# Interface edits in a minibinder against a COQ10 START domain protein

Target sequence: MQTRHVAVIGAPPDAVFAVAADVERWPSLHRAYRWCRVLERGSDRLVFEMAGLIRGWPARWTAIQERSPAARHLAFRHIKGITTGMRVNWSLLPHQDGTSVLLEHDLVISWPLVGETITNWIVGPVFIDWIARQTLMAVKQAAEHVEEGASCDVWW

Starting binder, 65 residues: SKEEEERIVRVFGEKLKAALEKDDDVITEEKILRVGAATLREFGGSPEAKRVVRQLYFFFFYFLQ

Predicted complex (target, then binder):
């Protein structure tokens, strides 16, 4: 199962990339992300654990993030948790009003019983769709707020 | 049949999504139970619908926990 979400964010692609890539700050951007713990840190690669509260349901997963700053692309692969095997891709392109963001989830999950059907009709449409829209909105608000602060540097 | 199982799961998912009118709506145990009951009614309480809805309750109440 694959999902796609598109948004235009009123900030430059590099600014949007910086906000989206900084998963350690996602808990400060949206209440659905409770905490983030970095397990391994590289120059363009991060292994982290995230705890979430998605439509009232606790979730906890480990993912590998690969950053491609020149391509303005973020790739995630879930390696622990109930969504193990899921891939997430952020593609950022310049847009006349800032940045066009394409967020894709490729959800291939095996459950012991009706697992593939539950993925296609419940996990994807109810949980993944919601958290994808919340995450895009949070990144949009954060990136656009940084642009406002950059034009007015008042510290009092 | 697998086709009927998928139909039952799809109907459950559609009813659950319809019960969430706002993005910040929380999926409560009460909503899960109501949606299960409504799904059973749509399928006439058939033995296959009862089995599938039971598996969905197991998914929400045990597997996700």
């Amino acid at each position: 199962m694959q999902t796609r979400h598109v948004a235009v964010i009123g900030a430059p692609p590099d600014a949007v990339f910086a906000v989206a890539a900084d998963v350690e700050r996602w808990p400060s951007l949206h209440r659905a992300y409770r905490w983030c713990r970095v397990l391994e840190r590289g120059s363009d690669r991060l292994v982290f654990e995230m705890a979430g509260l998605i439509r009232g349901w606790p979730a906890r997963w480990t993912a590998i993030q690969e950053r491609s700053p020149a391509a303005r692309h973020l790739a995630f692969r879930h390696i622990k948790g109930i969504t193990t095997g899921m891939r997430v891709n952020w593609s950022l392109l310049p847009h006349q009003d800032g940045t066009s963001v394409l967020l894709e989830h490729d959800l291939v999950i095996s459950w012991p019983l009706v697992g593939e059907t539950i993925t296609n009709w419940i996990v994807g449409p109810v949980f993944i769709d919601w958290i994808a829209r919340q995450t895009l909105m949070a990144v949009k608000q954060a990136a656009e707020h940084v642009e406002e602060g950059a034009s007015c540097d008042v510290w009092w | 049949s697998k086709e009927e199982e998928e139909r039952i799961v799809r109907v459950f998912g559609e009813k659950l999504k319809a019960a969430l009118e706002k993005d910040d709506d929380v999926i409560t145990e009460e909503k899960i139970l109501r949606v299960g009951a409504a799904t059973l009614r749509e399928f006439g309480g058939s033995p296959e619908a009862k089995r599938v809805v039971r598996q969905l309750y197991f998914f929400f109440f045990y597997f996700l926990q």

The target is a coenzyme Q-binding protein COQ10 START domain-containing protein from the Terrabacteria group. Its site is largely hydrophobic, combining a helical surface (T117, I118, W121, I122, V126, F127), a strand carrying W57 and P58, and loops bearing R55, I82 and W111 to V114. The binder starts out engaging it through helix 1, the following loop and helix 3.

All structures and outcomes reflect a computational model's view of the interface, not laboratory measurements. Each design is made from the best so far, called the parent sequence, and replaces it only if predicted to bind better. Residues belong to the binder unless marked as the target's.

## L56I

Predicted affinity improves with L56I. This helix 3 side chain trades its contact with target I118 for one with target I122. Branching closer to the backbone may suit this aliphatic patch while preserving hydrophobicity. The edit is carried forward.

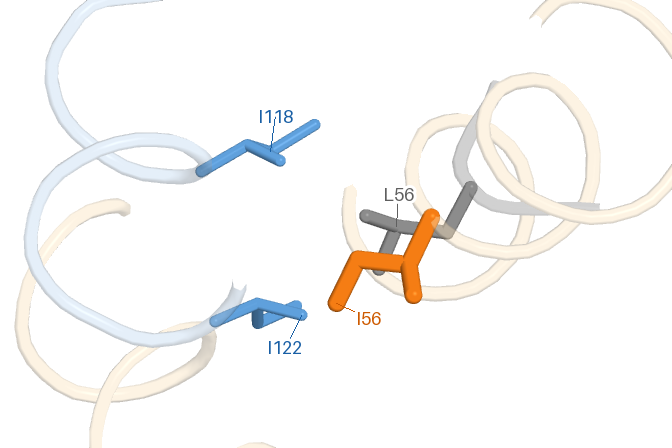
L56I beside target I118 and I122, with the old side chain gray, the new one orange and target residues blue. These views use one predicted model apiece and draw its polar contacts as dashes; the description keeps to bonds found in a majority of the models.

## F63I

With F63I in place, the binder is expected to bind about as well as before. The smaller helix 3 side chain keeps target W111 and L113 but loses target V114. New contacts, F61 with target W57 and L64 with target F127, may compensate. The parent sequence stands.

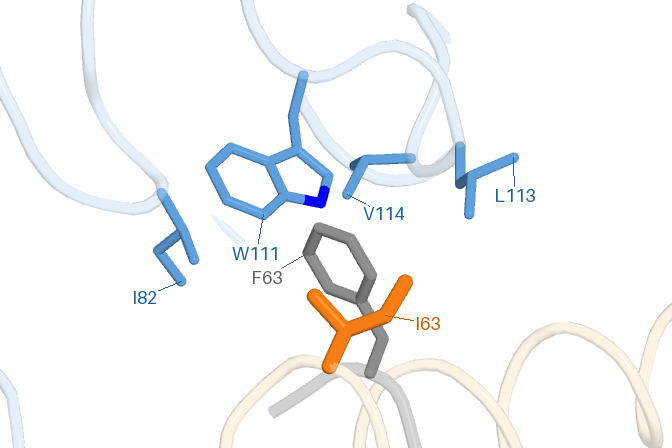
F63I with target I82, W111, L113 and V114.

## E6Q/F60D/L64I

Set against the parent sequence, E6Q/F60D/L64I is far inferior in predicted binding. The pose shifts, Q6 lacks the hydrogen bond to target W121, and D60 loses target I122 and F127, although I64 adds target P58. A carboxylate in a hydrophobic patch is a likely cost, but the edits are not separated.

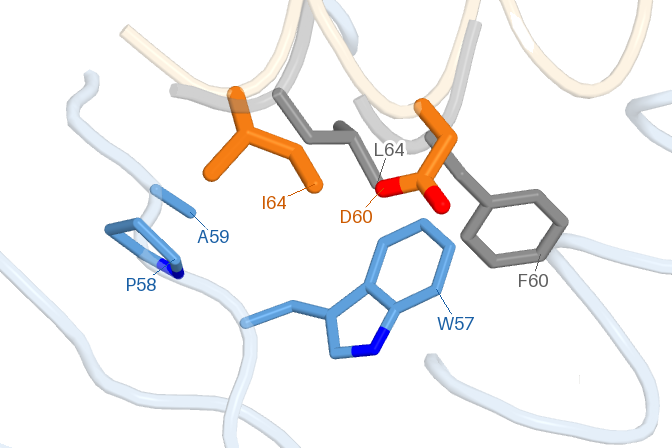
L64I and F60D near target W57, P58 and A59, with the old binder laid onto the new pose.

## E5T/D25N/L64R

The combination E5T/D25N/L64R helps modelled binding. In a shifted pose, R64 lies against target P58 as well as W57, N25 hydrogen-bonds to target R55 as the D25 backbone did, and T5 only grazes the surface. K17 gains target P125 and V126.

Arginine can lay its flat charged group against tryptophan while tolerating water, which may suit this spot, though the credit belongs to the set. All three edits are kept.

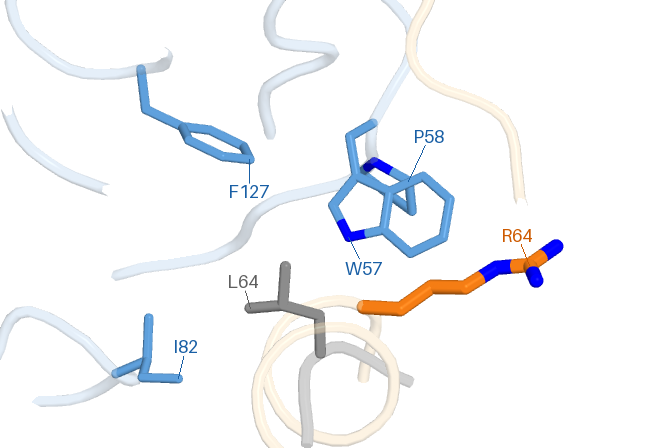
L64R with target W57, P58, I82 and F127.

## E21D/F63I

Once E21D/F63I is in the sequence, predicted affinity is higher. D21 brushes target R55, where E21 had no stable contact. I63 retains target W57, I82 and F127 and gives up target A59. F63I was neutral earlier, when it faced different neighbours, so the gain could reflect its new setting, D21 or both. Both edits join the parent sequence.

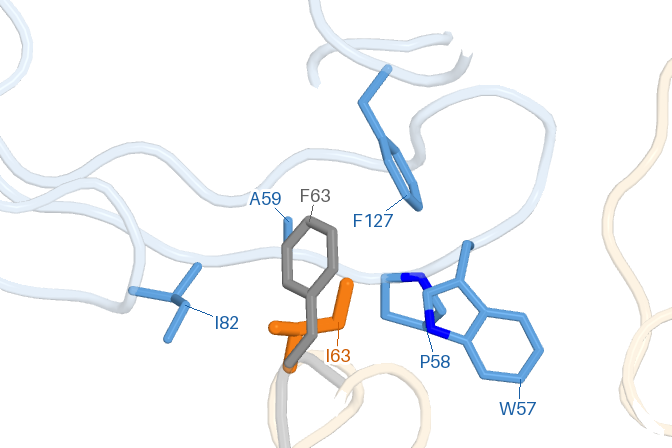
F63I with target W57, P58, A59, I82 and F127.

## R10N/F59M/I63F

Computed affinity worsens sharply with R10N/F59M/I63F. N10 still meets target W121, but M59 loses target V123, and F63 exchanges target W57 and F127 for W111. The Q55 backbone hydrogen bond with target W111 also disappears. Helix 3 may fit less snugly even though it stays hydrophobic.

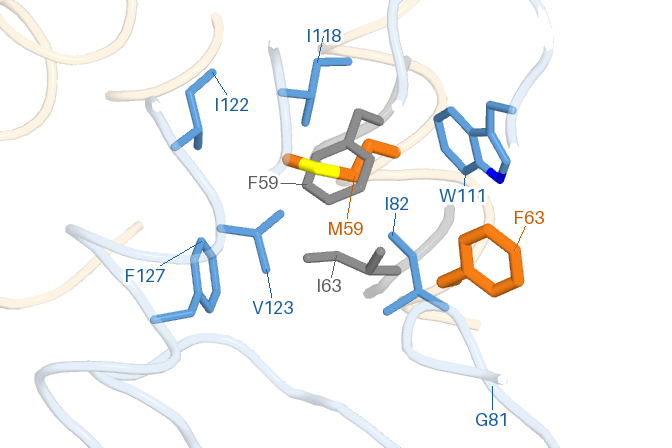
F59M and I63F with target I82, W111, I118, V123 and F127.

## Y62H

With Y62H in place, the binder is expected to bind less well. Tyrosine on helix 3 spans target I82 and W111, whereas histidine reaches only the tryptophan. Its smaller, more polar ring probably covers these loop residues less effectively.

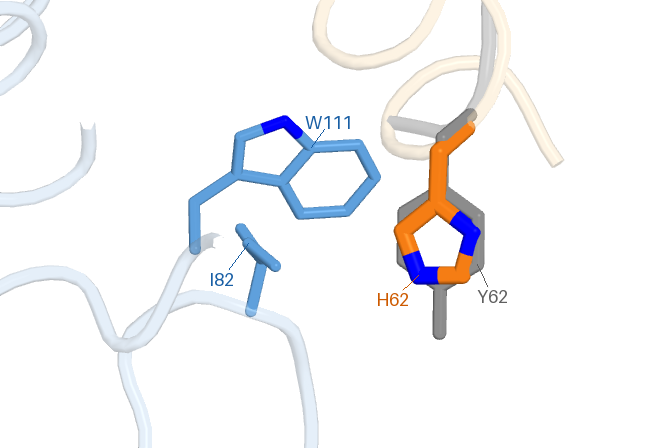
Y62H beside target I82 and W111.

## T5A/L20G/R64I

Compared with the parent sequence, T5A/L20G/R64I is inferior in modelled binding. A5 loses target V114, G20 replaces side-chain packing against target R55 with a backbone hydrogen bond, and I64 swaps target P58 for I82. Glycine may also loosen helix 1, but no single edit can be blamed.

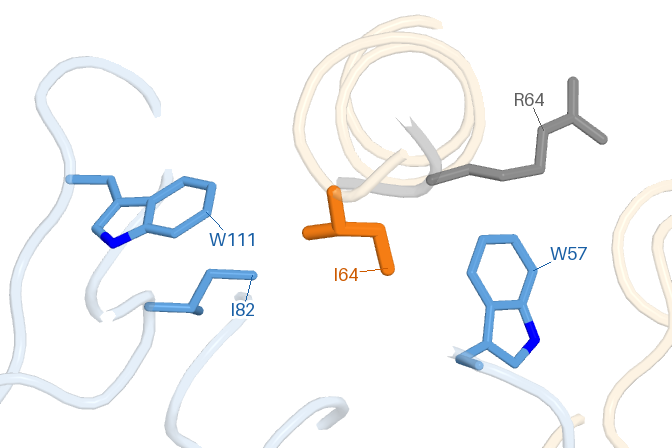
R64I near target W57, I82 and W111, with the old binder laid onto the new pose.

## I32M/Y62E

The pair I32M/Y62E greatly hurts predicted binding. M32 on helix 2 preserves the contact with target W57, while E62 keeps target W111 but loses I82. Putting a charge where a ring covered nonpolar surface seems the likelier cause, although M32 may contribute.

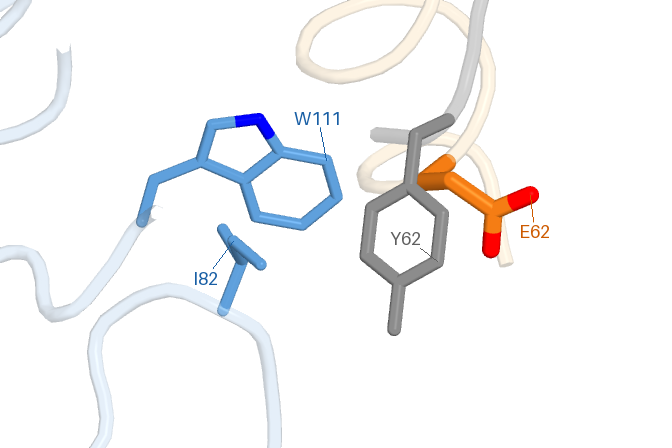
Y62E beside target I82 and W111.

## I27L/F58Y/R64L

Once I27L/F58Y/R64L is introduced, expected affinity is lower. In the loop, L27 keeps the main-chain hydrogen bond to target R55 but no longer rests against that residue. L64 loses target P58. Y58 makes fuller contact with target W111, apparently too little to offset the other changes.

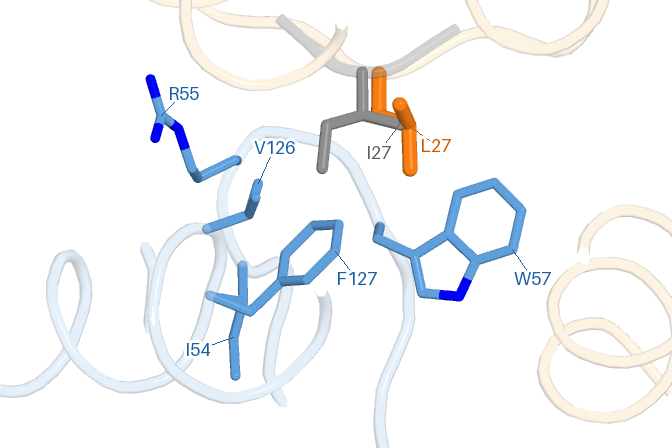
I27L with target I54, R55, W57, V126 and F127.

## E14M/F59L

Predicted affinity falls steeply with E14M/F59L. M14 settles against target W121, which glutamate only skimmed, but L59 loses target I118 and V123. Leucine seems too short to bridge the target's loops and helix as phenylalanine does, though its effect is not isolated.

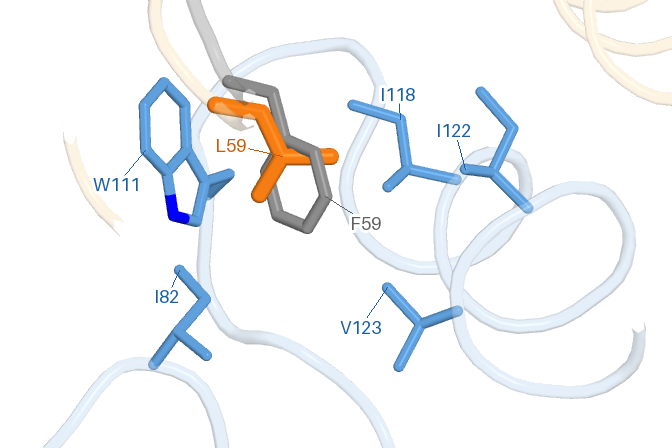
F59L with target I82, W111, I118, I122 and V123.

## F60S

With F60S in place, the binder is predicted to bind far more weakly. Serine still touches target W57 but loses the backbone hydrogen bond to it, along with the contacts to target I122 and F127. The phenyl ring probably fills a hydrophobic space between the target's strand and helix that a small polar group leaves empty.

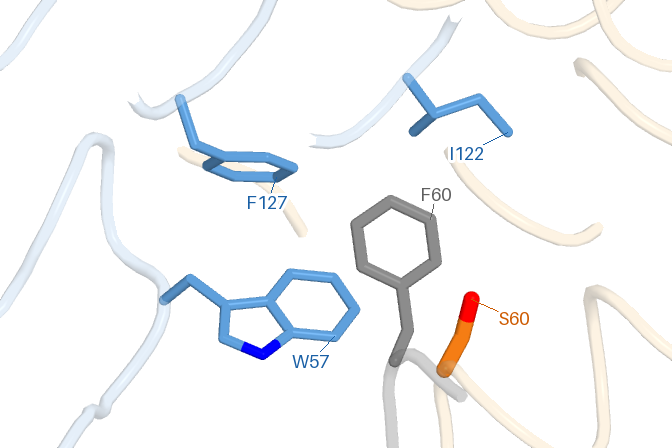
F60S with target W57, I122 and F127.

## Y62D

Against the parent sequence, Y62D is far inferior in computed binding. Aspartate retains target W111 and loses I82. Histidine lost the same contact at a smaller cost, which suggests an added penalty for negative charge or for removing the ring altogether.

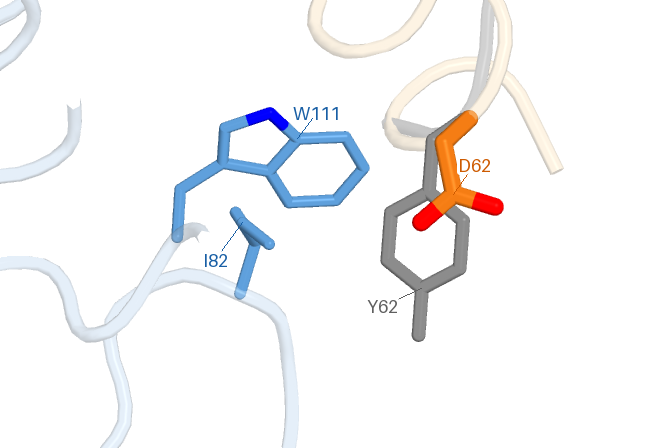
Y62D beside target I82 and W111.

## F58V

The edit F58V hurts modelled binding. Both side chains only graze target W111, so local contacts do not explain the result. Elsewhere, T5, V52 and Q55 lose contacts with the target's P112 to V114 loop. Valine's low helix propensity may disturb helix 3.

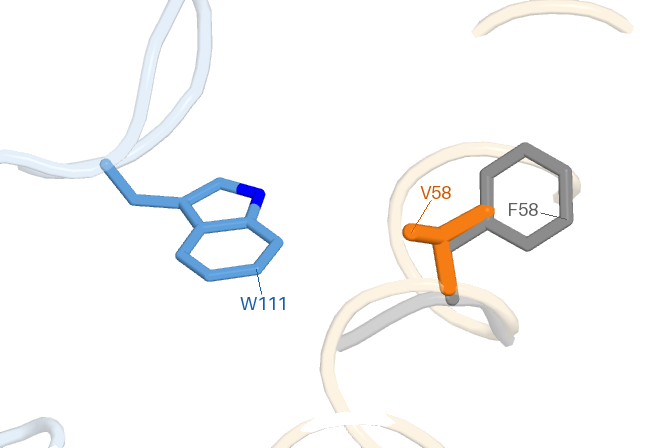
F58V beside target W111.

## F58M

Once F58M is in the sequence, predicted affinity is essentially unchanged. Methionine makes the same marginal contact with target W111, and the other contacts hold. A long, helix-compatible side chain appears sufficient here without an aromatic ring. The parent sequence keeps F58.

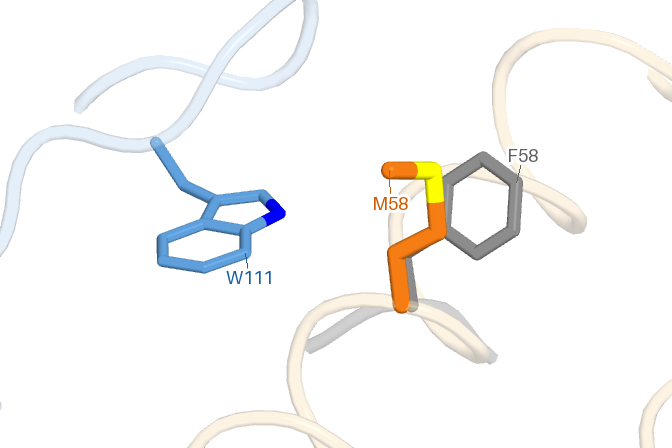
F58M beside target W111.

## Y62F

Computed affinity worsens with Y62F. The ring still meets target I82 and W111, while T5 and V9 lose target V114 and V52 loses target L113. The hydroxyl seems to matter, but no hydrogen bond to the target is seen that would explain why.

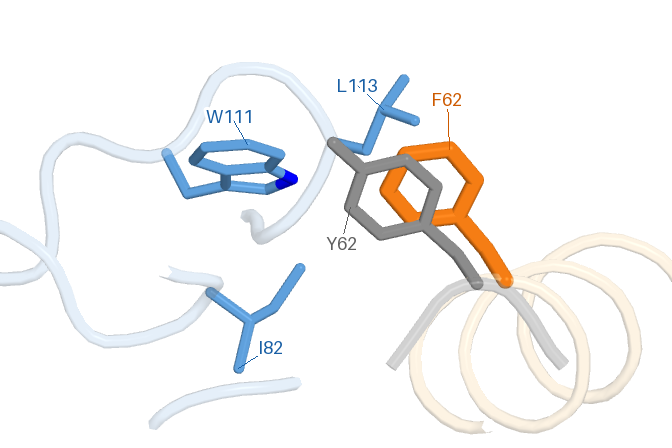
Y62F with target I82, W111 and L113.

## R64L

With R64L in place, the binder is expected to bind much more weakly. Leucine keeps target W57 and gains target I82 and F127, but loses target P58. Extra hydrophobic contact is therefore no guarantee of improvement. Arginine's reach along the target strand, or its charge, may help position the end of helix 3. The drop was milder alongside I27L/F58Y, so the cost appears to depend on context.

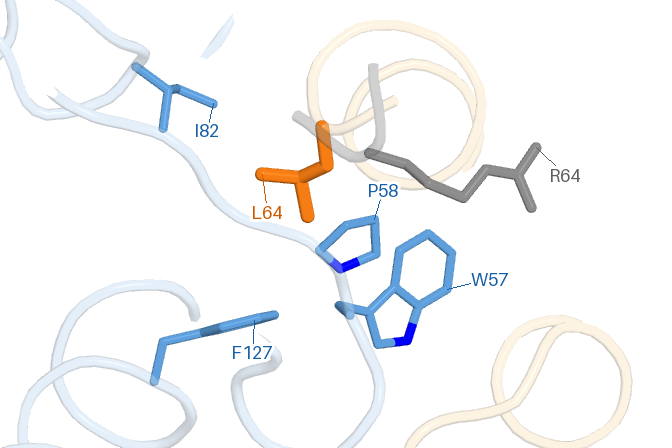
R64L with target W57, P58, I82 and F127.

## F59Q

Relative to the parent sequence, F59Q is far inferior in predicted binding. Glutamine holds target W111 and I118 but loses I82 and V123. A flexible polar amide is probably a poor substitute for a broad ring in this nonpolar pocket, and the designs carrying methionine or leucine suggest that shape matters too.

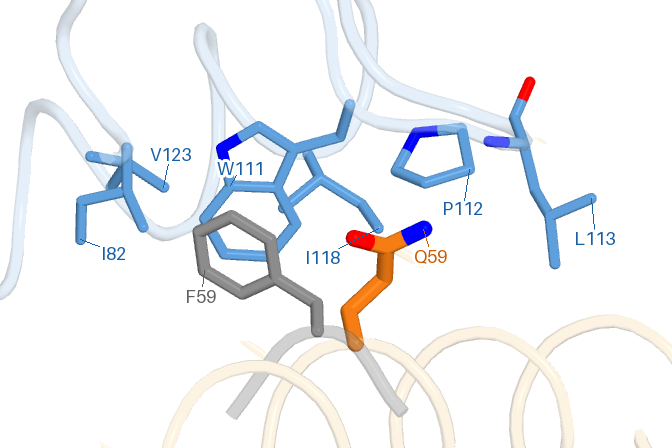
F59Q with target I82, W111, I118 and V123.

## T5A/Q55L/R64L

The combination T5A/Q55L/R64L severely hurts modelled binding. A5 releases target V114. L55 picks that residue up, but loses target P112 and L113 and the backbone hydrogen bond to target W111. L64 again loses target P58. Since R64L alone produces a large predicted drop, the cost of the other edits is unresolved.

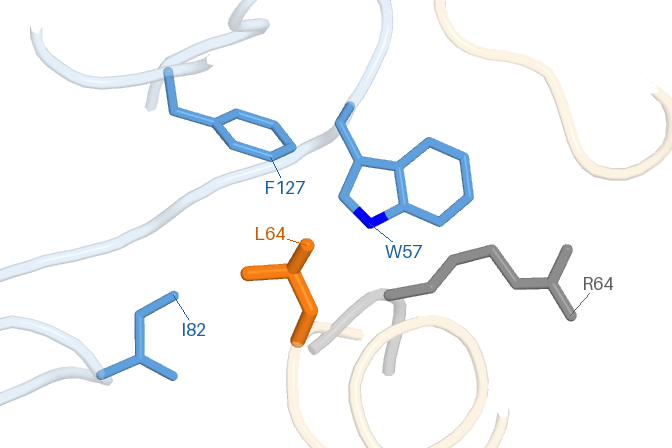
R64L near target W57, I82 and F127, with the old binder laid onto the new pose.

## The final design

Best sequence overall: SKEETERIVRVFGEKLKAALDKDDNVITEEKILRVGAATLREFGGSPEAKRVVRQIYFFFFYIRQ

This design carries E5T/E21D/D25N/L56I/F63I/L64R. It is predicted to bind far better than the starting binder, and its interface is modelled with confidence.

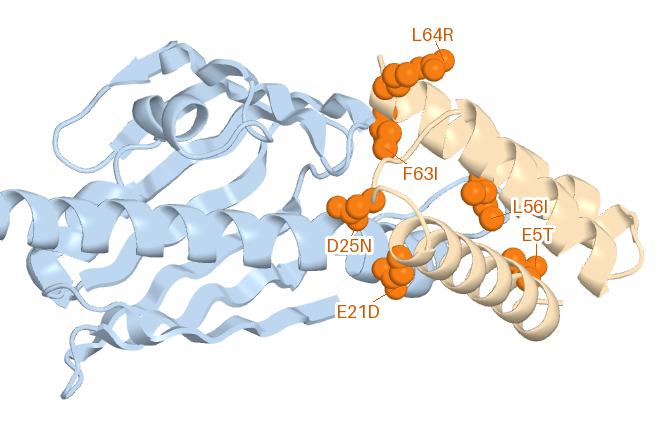
The final complex, with the target pale blue, the binder pale orange and side chains that differ from the start as orange spheres.

## What the target wants from a binder

The predictions favor a closely fitted hydrophobic face on helix 3. Phenylalanine at 59 bridges target I82, W111, I118 and V123, phenylalanine at 60 spans target W57, I122 and F127, and tyrosine at 62 covers target I82 and W111. Around these rings, they favor isoleucine at 56 against target I122 and arginine at 64 along target W57 and P58. Position 58 accepts phenylalanine or methionine.

Support for other positions comes from combined edits and is less certain. It points to isoleucine at 63, to T5 and Q55 against the target's W111 to V114 loop, and to L20, D21, N25 and I27 around target R55.

The predictions disfavor smaller or polar side chains at 59 and 60, valine at 58 and leucine at 64. At 62, acidic residues are the ones most to avoid, and even histidine and phenylalanine fall short of tyrosine.